# Side-chain swaps in a nanobody against a META domain protein

The target is a META domain-containing protein from Parabacteroides.

Target sequence: MKRVCVFLCLAVCFGCSDDSDNPEEQTQIETEQQWQLTAIVENGAEVATPGNCKTAYLILEEDGTFRGLVGVNQLDGTFDIDPISGKISFKYTMTQLGSLEPNVIEFEKMYMKLFGKIISYISSDDDLKLYYGDNSYLQYQIEEVEKL

Starting nanobody, numbered sequentially: EVQLVESGGGLVQPGGSLRLSCAASGVTFGGSPVGWFRQAPGKGREFVATHYTLFGSVRTNYADSVKGRFTISRDNAGNSVYLQMNSLRAEDTAVYYCLFLDYSSGRDLFAPRYWGQGTQVTVSS

Co-folded model of the target and the binder:
């Protein structure tokens, strides 16, 4: 089941499920909406990642801050977005945690090289493309996930 | 019904100035994104300038080719957006279009986009 909510929307996410019919109170599992990486596209074609690793997501907040994950490392920072021109930019710091999995290390390196080149975006429905070249982008889909 | 009416185009010599206007009816611009695009003969539409509010702050941006020469502004009382074009060059010759994204209707994925009819700018000696 997909839940669609874009960070620039001021309305409640898609007119689907509000299945909390329980009288308020109960403690509920906290969730958050993440743009989860589903593909890397270069020159119009999906490219392979080390070991098929795609462990990356972004959380874009209404106040202009963002958090992210790539492999085992976290990104924290801010973003600026222009919905008329489609320009987007990120400023961030990244943790320096190591991994024993070579594929994760190589994936983090590949992803961060491309993420640092992002200059524009296109979003539609539950899909986000962050462009690092003319026909080259990081492809994300929105998902609601349990907070850790 | 939403209508965007551009005006202020015309024929001008190189180095001259023009001020384009985009007046809206049937909708209030408010803080919603507005911008200007242009289309030269035989070319696609290209971005010129944007004026929007993001996270409580006003933002403006310009295409590199016009930066320093063009200024976008918004008049809340007149429900209008302007493009002041100074130091005009022959390559600025194009039809200029106003674009509005109506954020009052909710999500940015589905925000209605409205284009004006366009106004011709011709820079010629």
């Amino acid at each position: 089941m997909k839940r669609v909510c874009v960070f620039l929307c001021l309305a409640v996410c898609f007119g689907c499920s509000d299945d909390s019919d329980n009288p308020e109170e109960q403690t509920q599992i906290e969730t958050e909406q993440q743009w989860q990486l589903t593909a890397i596209v270069e020159n119009g074609a999906e490219v392979a990642t080390p070991g098929n690793c795609k462990t990356a997501y972004l959380i874009l907040e209404e106040d202009g801050t963002f958090r992210g994950l790539v492999g085992v490392n976290q990104l924290d920072g801010t973003f600026d977005i222009d919905p008329i021109s489609g320009k987007i930019s990120f400023k961030y710091t990244m943790t320096q945690l190591g991994s024993l999995e070579p594929n994760v290390i190589e994936f983090e390196k590949m992803y961060m090289k491309l993420f640092g080149k992002i200059i524009s975006y296109i979003s539609s429905d539950d899909d986000l493309k962050l462009y690092y070249g003319d026909n080259s982008y990081l492809q994300y889909q929105i998902e609601e996930v349990e907070k850790l | 019904e939403v209508q965007l009416v551009e005006s202020g185009g015309g024929l001008v010599q190189p180095g001259g100035s023009l001020r384009l206007s985009c007046a809206a009816s049937g909708v209030t611009f408010g803080g919603s994104p507005v911008g200007w695009f242009r289309q030269a003969p035989g070319k696609g539409r290209e971005f010129v300038a944007t004026h929007y509010t993001l996270f409580g702050s006003v933002r403006t941006n310009y295409a590199d080719s016009v930066k320093g020469r063009f200024t976008i502004s918004r008049d809340n009382a007149g429900n209008s957006v302007y493009l002041q074009m100074n130091s005009l060059r022959a390559e600025d010759t194009a039809v200029y279009y106003c674009l509005f994204l109506d954020y009052s209707s909710g999500r940015d994925l589905f925000a209605p986009r409205y284009w004006g009819q366009g106004t011709q700018v011709t820079v010629s000696s």

All structures and binding outcomes here are computed, and none has been tested experimentally.

## Gly35Leu, Thr50His, Tyr52Arg and Asp108Ser

Binder Thr50 hydrogen-bonds to target Asp82, and binder Tyr52 to the backbone of target Ile81. Gly35 and Asp108 only graze the target. What follows from swapping all four?

Prediction: The design badly underperforms in silico and has no reliable pose. Disrupting both hydrogen bonds may contribute, though no swap is isolated.

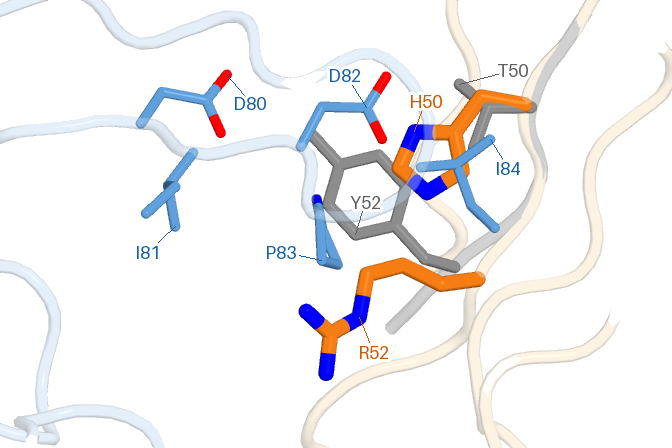
Tyr52Arg and Thr50His overlaid on the parent pose near target Asp80 to Ile84, with old side chains gray, new ones orange and target residues blue. In every panel, a dashed line is a polar contact in that particular model; a bond that most other predictions lack is treated as absent in the text.

## Phe55Asn

Binder Phe55, in CDR2, lies against target Glu62, Asp63, Gly64 and Phe79. How does asparagine fare there?

Prediction: The swap is predicted to diminish binding sharply, leaving no trustworthy pose. A small polar amide probably covers this surface less well than a nonpolar side chain.

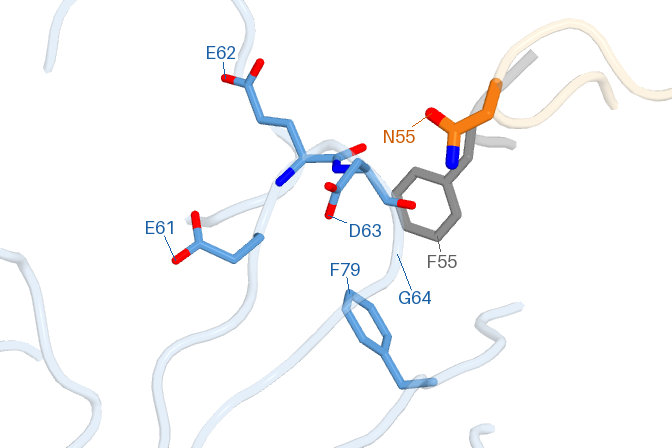
Phe55Asn overlaid on the parent pose near target Glu62, Asp63 and Phe79.

## Pro33Trp, Val34Trp, Tyr52Asn and Asp108Trp

Binder Pro33 rests on target Pro83 and Ile84, and binder Tyr52 spans target Ile81 to Pro83. Val34 and Asp108 scarcely reach the target. What do three tryptophans and an asparagine do?

Prediction: This design underperforms in silico and cannot be placed with confidence. Crowding in CDR1 or loss of the tyrosine's contacts could be responsible.

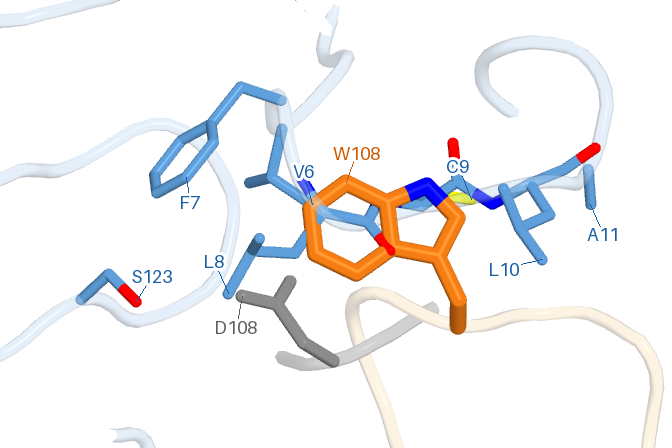
Asp108Trp overlaid on the parent pose near target Val6 to Ala11 and Ser123.

## Gly35Arg, Phe55Leu, Leu101Ile and Tyr103His

In the binder, Gly35 brushes target Ile84, Phe55 covers the patch around target Asp63, and Leu101 and Tyr103 meet target Pro83. What happens when all four change?

Prediction: Modelled binding diminishes greatly. With no dependable pose the cause is uncertain, although arginine may not fit the space a glycine occupies.

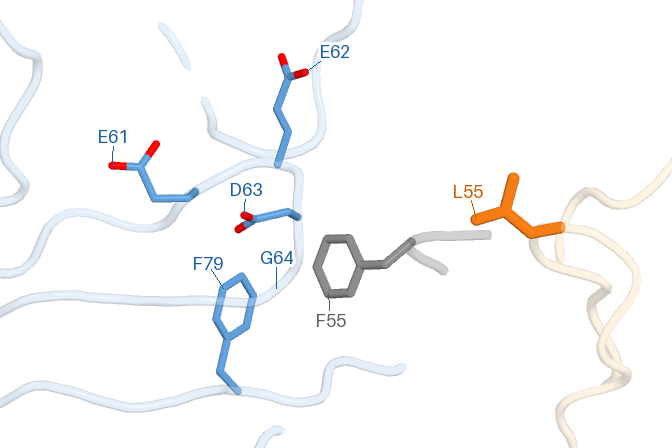
Phe55Leu overlaid on the parent pose near target Asp63, Gly64 and Phe79.

## Arg107Trp

Binder Arg107, in CDR3, makes no lasting contact with the target. What does tryptophan do in its place?

Prediction: The swap is predicted to boost binding, and this design becomes the parent sequence. Trp107 settles against target Leu60 and Phe79. Burying these hydrophobic residues under a broad ring probably outweighs losses elsewhere, including binder Thr50's hydrogen bond to target Asp82.

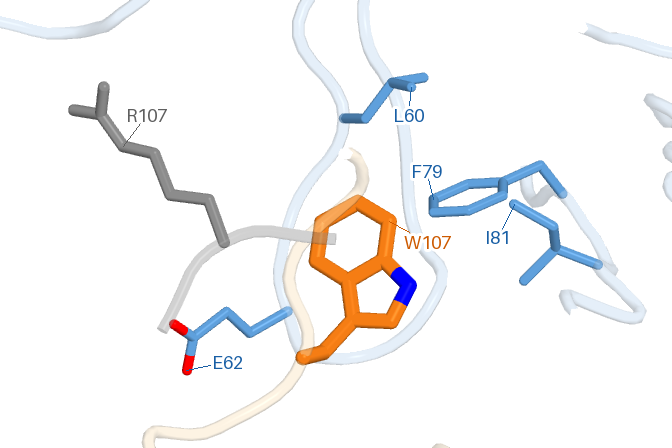
Arg107Trp near target Leu60 and Phe79, with the old binder overlaid on the new pose.

## Asp108His

Binder Asp108 has no consistent partner on the target. How does histidine compare?

Prediction: The design performs about the same in silico, so the parent sequence stays. His108 also finds no partner, which likely explains why removing the charge matters little.

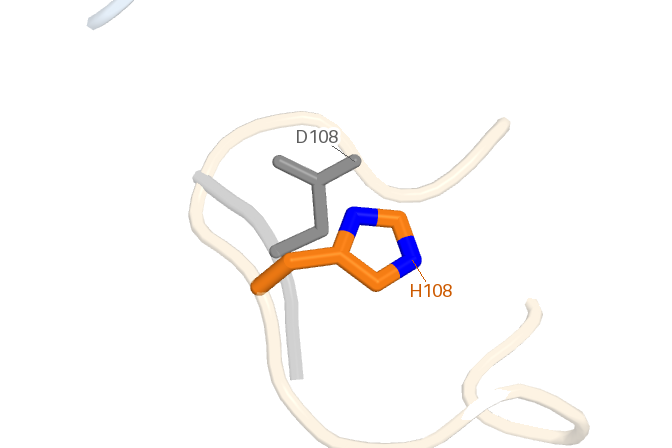
Asp108His, with no target residue close enough to draw.

## Thr50Ile, Phe55Leu, Leu99Ala and Tyr103Trp

Binder Thr50 and Leu99 both touch target Ile84, binder Tyr103 meets target Pro83, and binder Phe55 reaches from target Asp63 to Ile81. What is the effect of replacing them?

Prediction: Binding is predicted to diminish steeply, and no convincing pose emerges. One possibility is that alanine leaves a gap beside target Ile84, but the four effects cannot be separated.

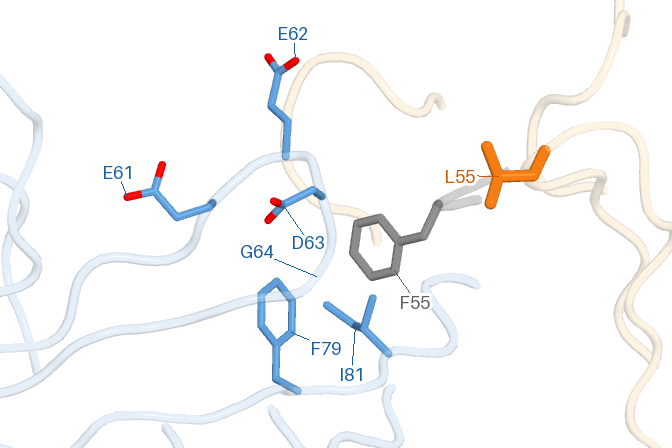
Phe55Leu overlaid on the parent pose near target Asp63, Phe79 and Ile81.

## Leu54Phe, Phe55Leu, Leu99Val and Phe110Thr

Binder Leu54 grazes target Ile81, while binder Phe55 and Leu99 cover the target's Asp63 patch and Ile84, respectively. Binder Phe110 lies on target Trp35 and Ser123 to Asp126. How does this set of swaps fare?

Prediction: It outperforms in silico, and all four swaps carry forward. Binder Phe54, Leu55, Val99 and Thr110 contact target Ile81, Asp63, Ile84 and Trp35, respectively. Binder Thr50 regains its hydrogen bond, and binder Arg113 gains one to the backbone of target Pro83. The ring added at position 54 may offset the one removed at 55, though no swap earns credit alone.

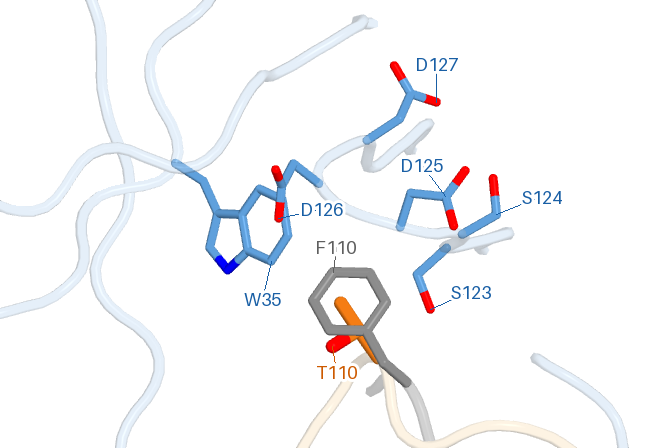
Phe110Thr near target Trp35 and Ser123 to Asp127.

## Pro33Phe, Tyr52His and Trp107Ile

Binder Pro33 sits on target Pro83 and Ile84, and binder Tyr52 bonds to the backbone of target Ile81. Binder Trp107 covers target Leu60, Glu62 and Phe79. What comes of swapping these three?

Prediction: The design falls far short of the parent sequence in silico. Phe33 widens its contacts, but His52 bonds to target Asp80 instead of Ile81. Binder Ile107 loses target Leu60 while gaining a backbone hydrogen bond with target Glu62. The new contacts apparently cannot replace the old.

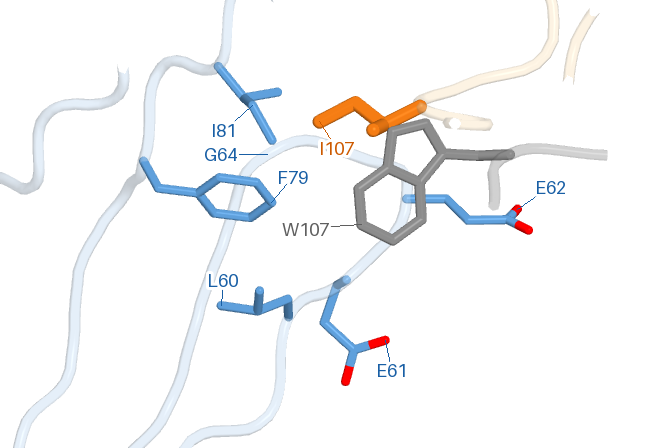
Trp107Ile near target Leu60, Glu62 and Phe79.

## Leu109Phe

Binder Leu109 nestles among target Trp35, Tyr121 and Leu128, with a backbone hydrogen bond to target Ser123. What does an aromatic ring do here?

Prediction: Computed binding diminishes. Phe109 keeps the hydrogen bond and reaches target Leu60 and Ile81, but leaves Trp35 and Leu128. Binder Thr110 also loses target Trp35, so the ring may uncover more useful hydrophobic surface than it buries.

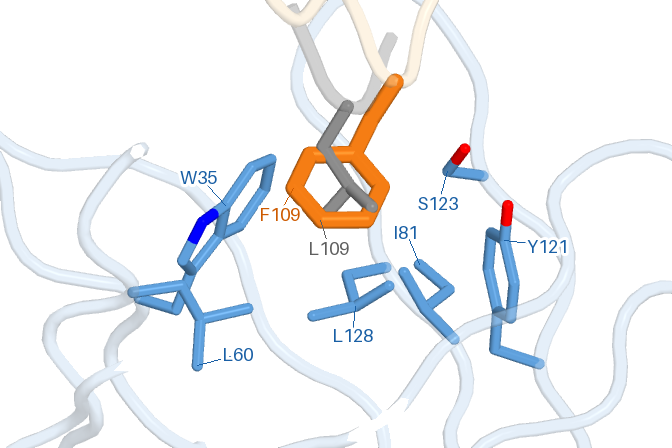
Leu109Phe near target Trp35, Leu60, Tyr121 and Leu128.

## Pro33Val, Tyr52Phe and Phe54Met

Binder Pro33, Tyr52 and Phe54 line target Ile81 to Ile84, with the tyrosine bonding to the target backbone. How do three nonpolar replacements fare?

Prediction: They underperform heavily in silico, with no reliable pose. Phenylalanine lacks tyrosine's hydroxyl, so a missing hydrogen bond is one plausible cause.

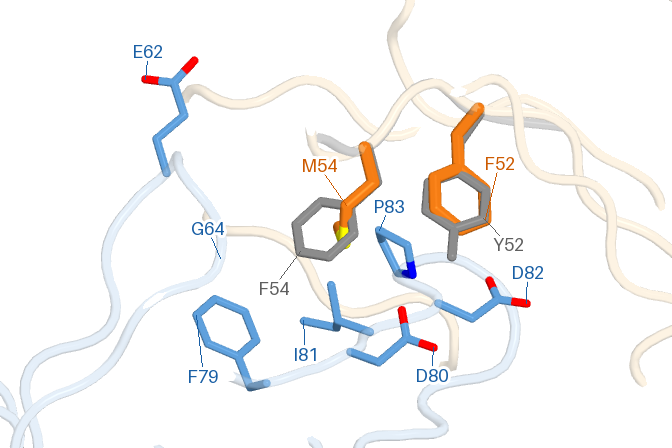
Phe54Met and Tyr52Phe overlaid on the parent pose near target Phe79 to Pro83.

## Tyr103Gly, Leu109Phe and Thr110Phe

Binder Tyr103 only skims target Pro83. Binder Leu109 touches target Trp35, Tyr121 and Leu128, and binder Thr110 shares that tryptophan. What results from removing one ring and adding two?

Prediction: The combination is predicted to boost binding and becomes the parent sequence. Gly103 makes no stable contact. Binder Phe109 meets target Ile81 and Pro83, with a backbone hydrogen bond to Tyr121. Binder Phe110 fits among target Leu60, Ile81, Tyr121 and Leu128, with a backbone hydrogen bond to Ser123. Since Leu109Phe alone underperforms, the rings may work as a pair, perhaps helped by glycine's flexibility.

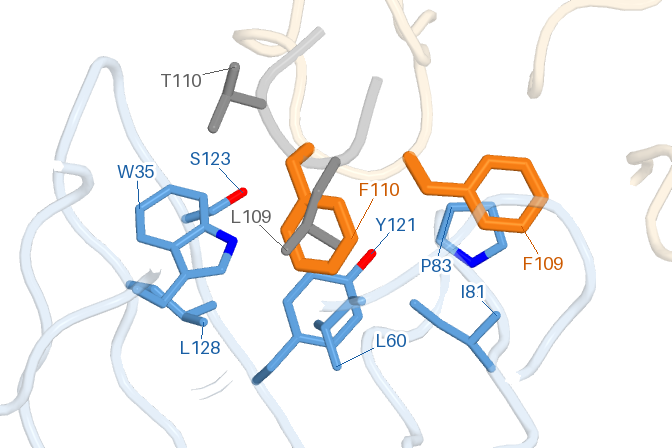
Thr110Phe and Leu109Phe near target Leu60, Ile81, Tyr121 and Leu128.

## Tyr52Phe, Phe54Leu, Gly106Pro and Trp107Gly

Binder Tyr52 bonds to the backbone of target Ile81, binder Phe54 and Trp107 both lean on target Phe79, and binder Gly106 has no regular partner. What do these four swaps bring?

Prediction: A large loss of binding is expected. Binder Phe52 lacks the hydrogen bond, while Leu54, Pro106 and Gly107 hardly reach the target. Losing that bond along with two aromatic surfaces probably explains the drop.

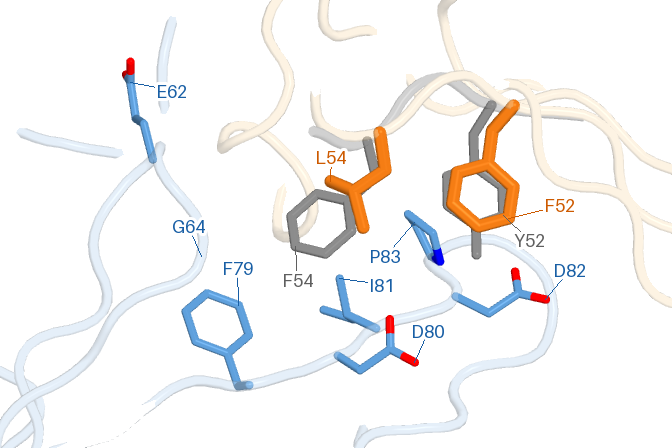
Tyr52Phe and Phe54Leu near target Gly64 and Phe79 to Pro83.

## Gly35Ala, Leu101Tyr and Pro112Glu

Binder Leu101 rests on target Pro83, while binder Gly35 and Pro112 lightly touch target Ile84 and Asp125, respectively. How do larger side chains fare?

Prediction: The design strongly underperforms in silico, leaving no dependable contacts to explain why. Crowding near target Pro83 and Ile84 is possible, as is repulsion between the new glutamate and target Asp125.

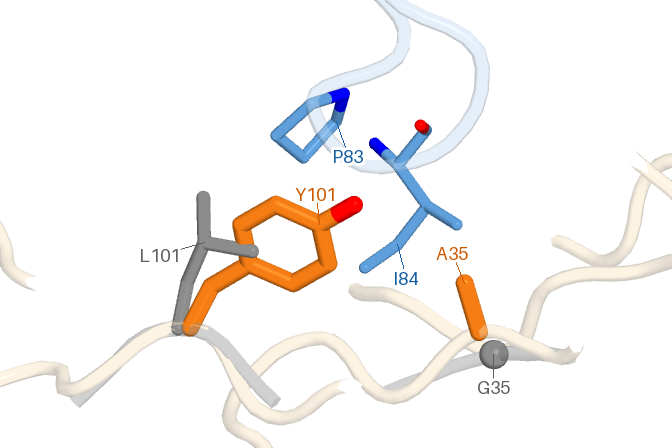
Leu101Tyr and Gly35Ala overlaid on the parent pose near target Pro83 and Ile84.

## Arg113Lys

Binder Arg113 hydrogen-bonds to the backbone of target Pro83 and Ile84. What happens with lysine, which carries the same charge?

Prediction: This swap is predicted to diminish binding. Lys113 touches target Ile84 but forms neither bond, suggesting that arginine's branched hydrogen-bonding group matters beyond its charge.

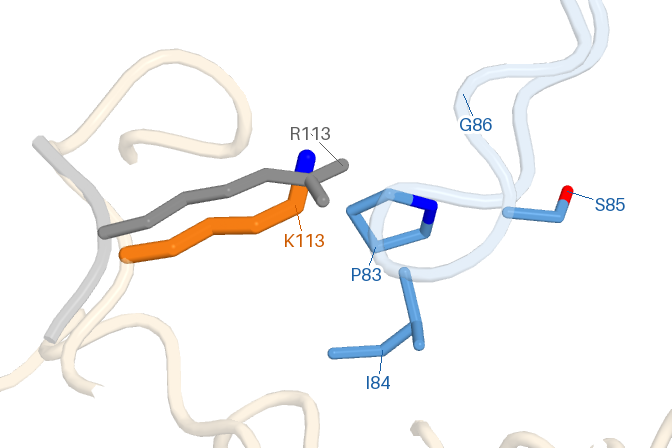
Arg113Lys near target Pro83 to Gly86.

## What the target wants from a binder

The best design carries Leu54Phe, Phe55Leu, Leu99Val, Tyr103Gly, Arg107Trp and Leu109Phe, with position 110 back to phenylalanine. It far outperforms the start in silico, and its interface is modelled with confidence.

Final sequence: EVQLVESGGGLVQPGGSLRLSCAASGVTFGGSPVGWFRQAPGKGREFVATHYTFLGSVRTNYADSVKGRFTISRDNAGNSVYLQMNSLRAEDTAVYYCVFLDGSSGWDFFAPRYWGQGTQVTVSS

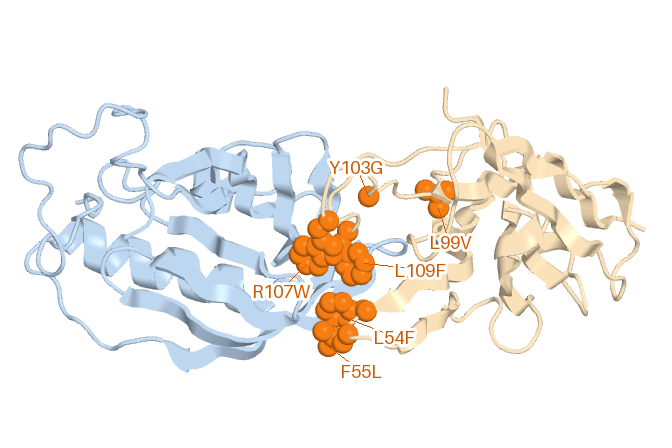
The final complex, with the target pale blue, the binder pale orange and side chains that differ from the start as orange spheres.

The predictions favor a snug, nonpolar surround for target Pro83 and Ile84, supplied by binder Pro33, Phe37, Phe47, Val99 and Leu101. They also favor aromatic rings at binder positions 54, 107, 109 and 110, which together cover target Leu60, Phe79, Ile81, Tyr121 and Leu128. Polar contacts complete the fit: binder Tyr52 and Arg113 bond to the target backbone, binder Thr50 bonds to target Asp82, and binder Arg59 forms a salt bridge with target Asp80.

In the binder, single swaps argue against asparagine at 55, lysine at 113 and adding Phe109 on its own. Combined swaps suggest, less firmly, that it is best to avoid replacing Pro33, Tyr52 or Trp107, or enlarging Gly35.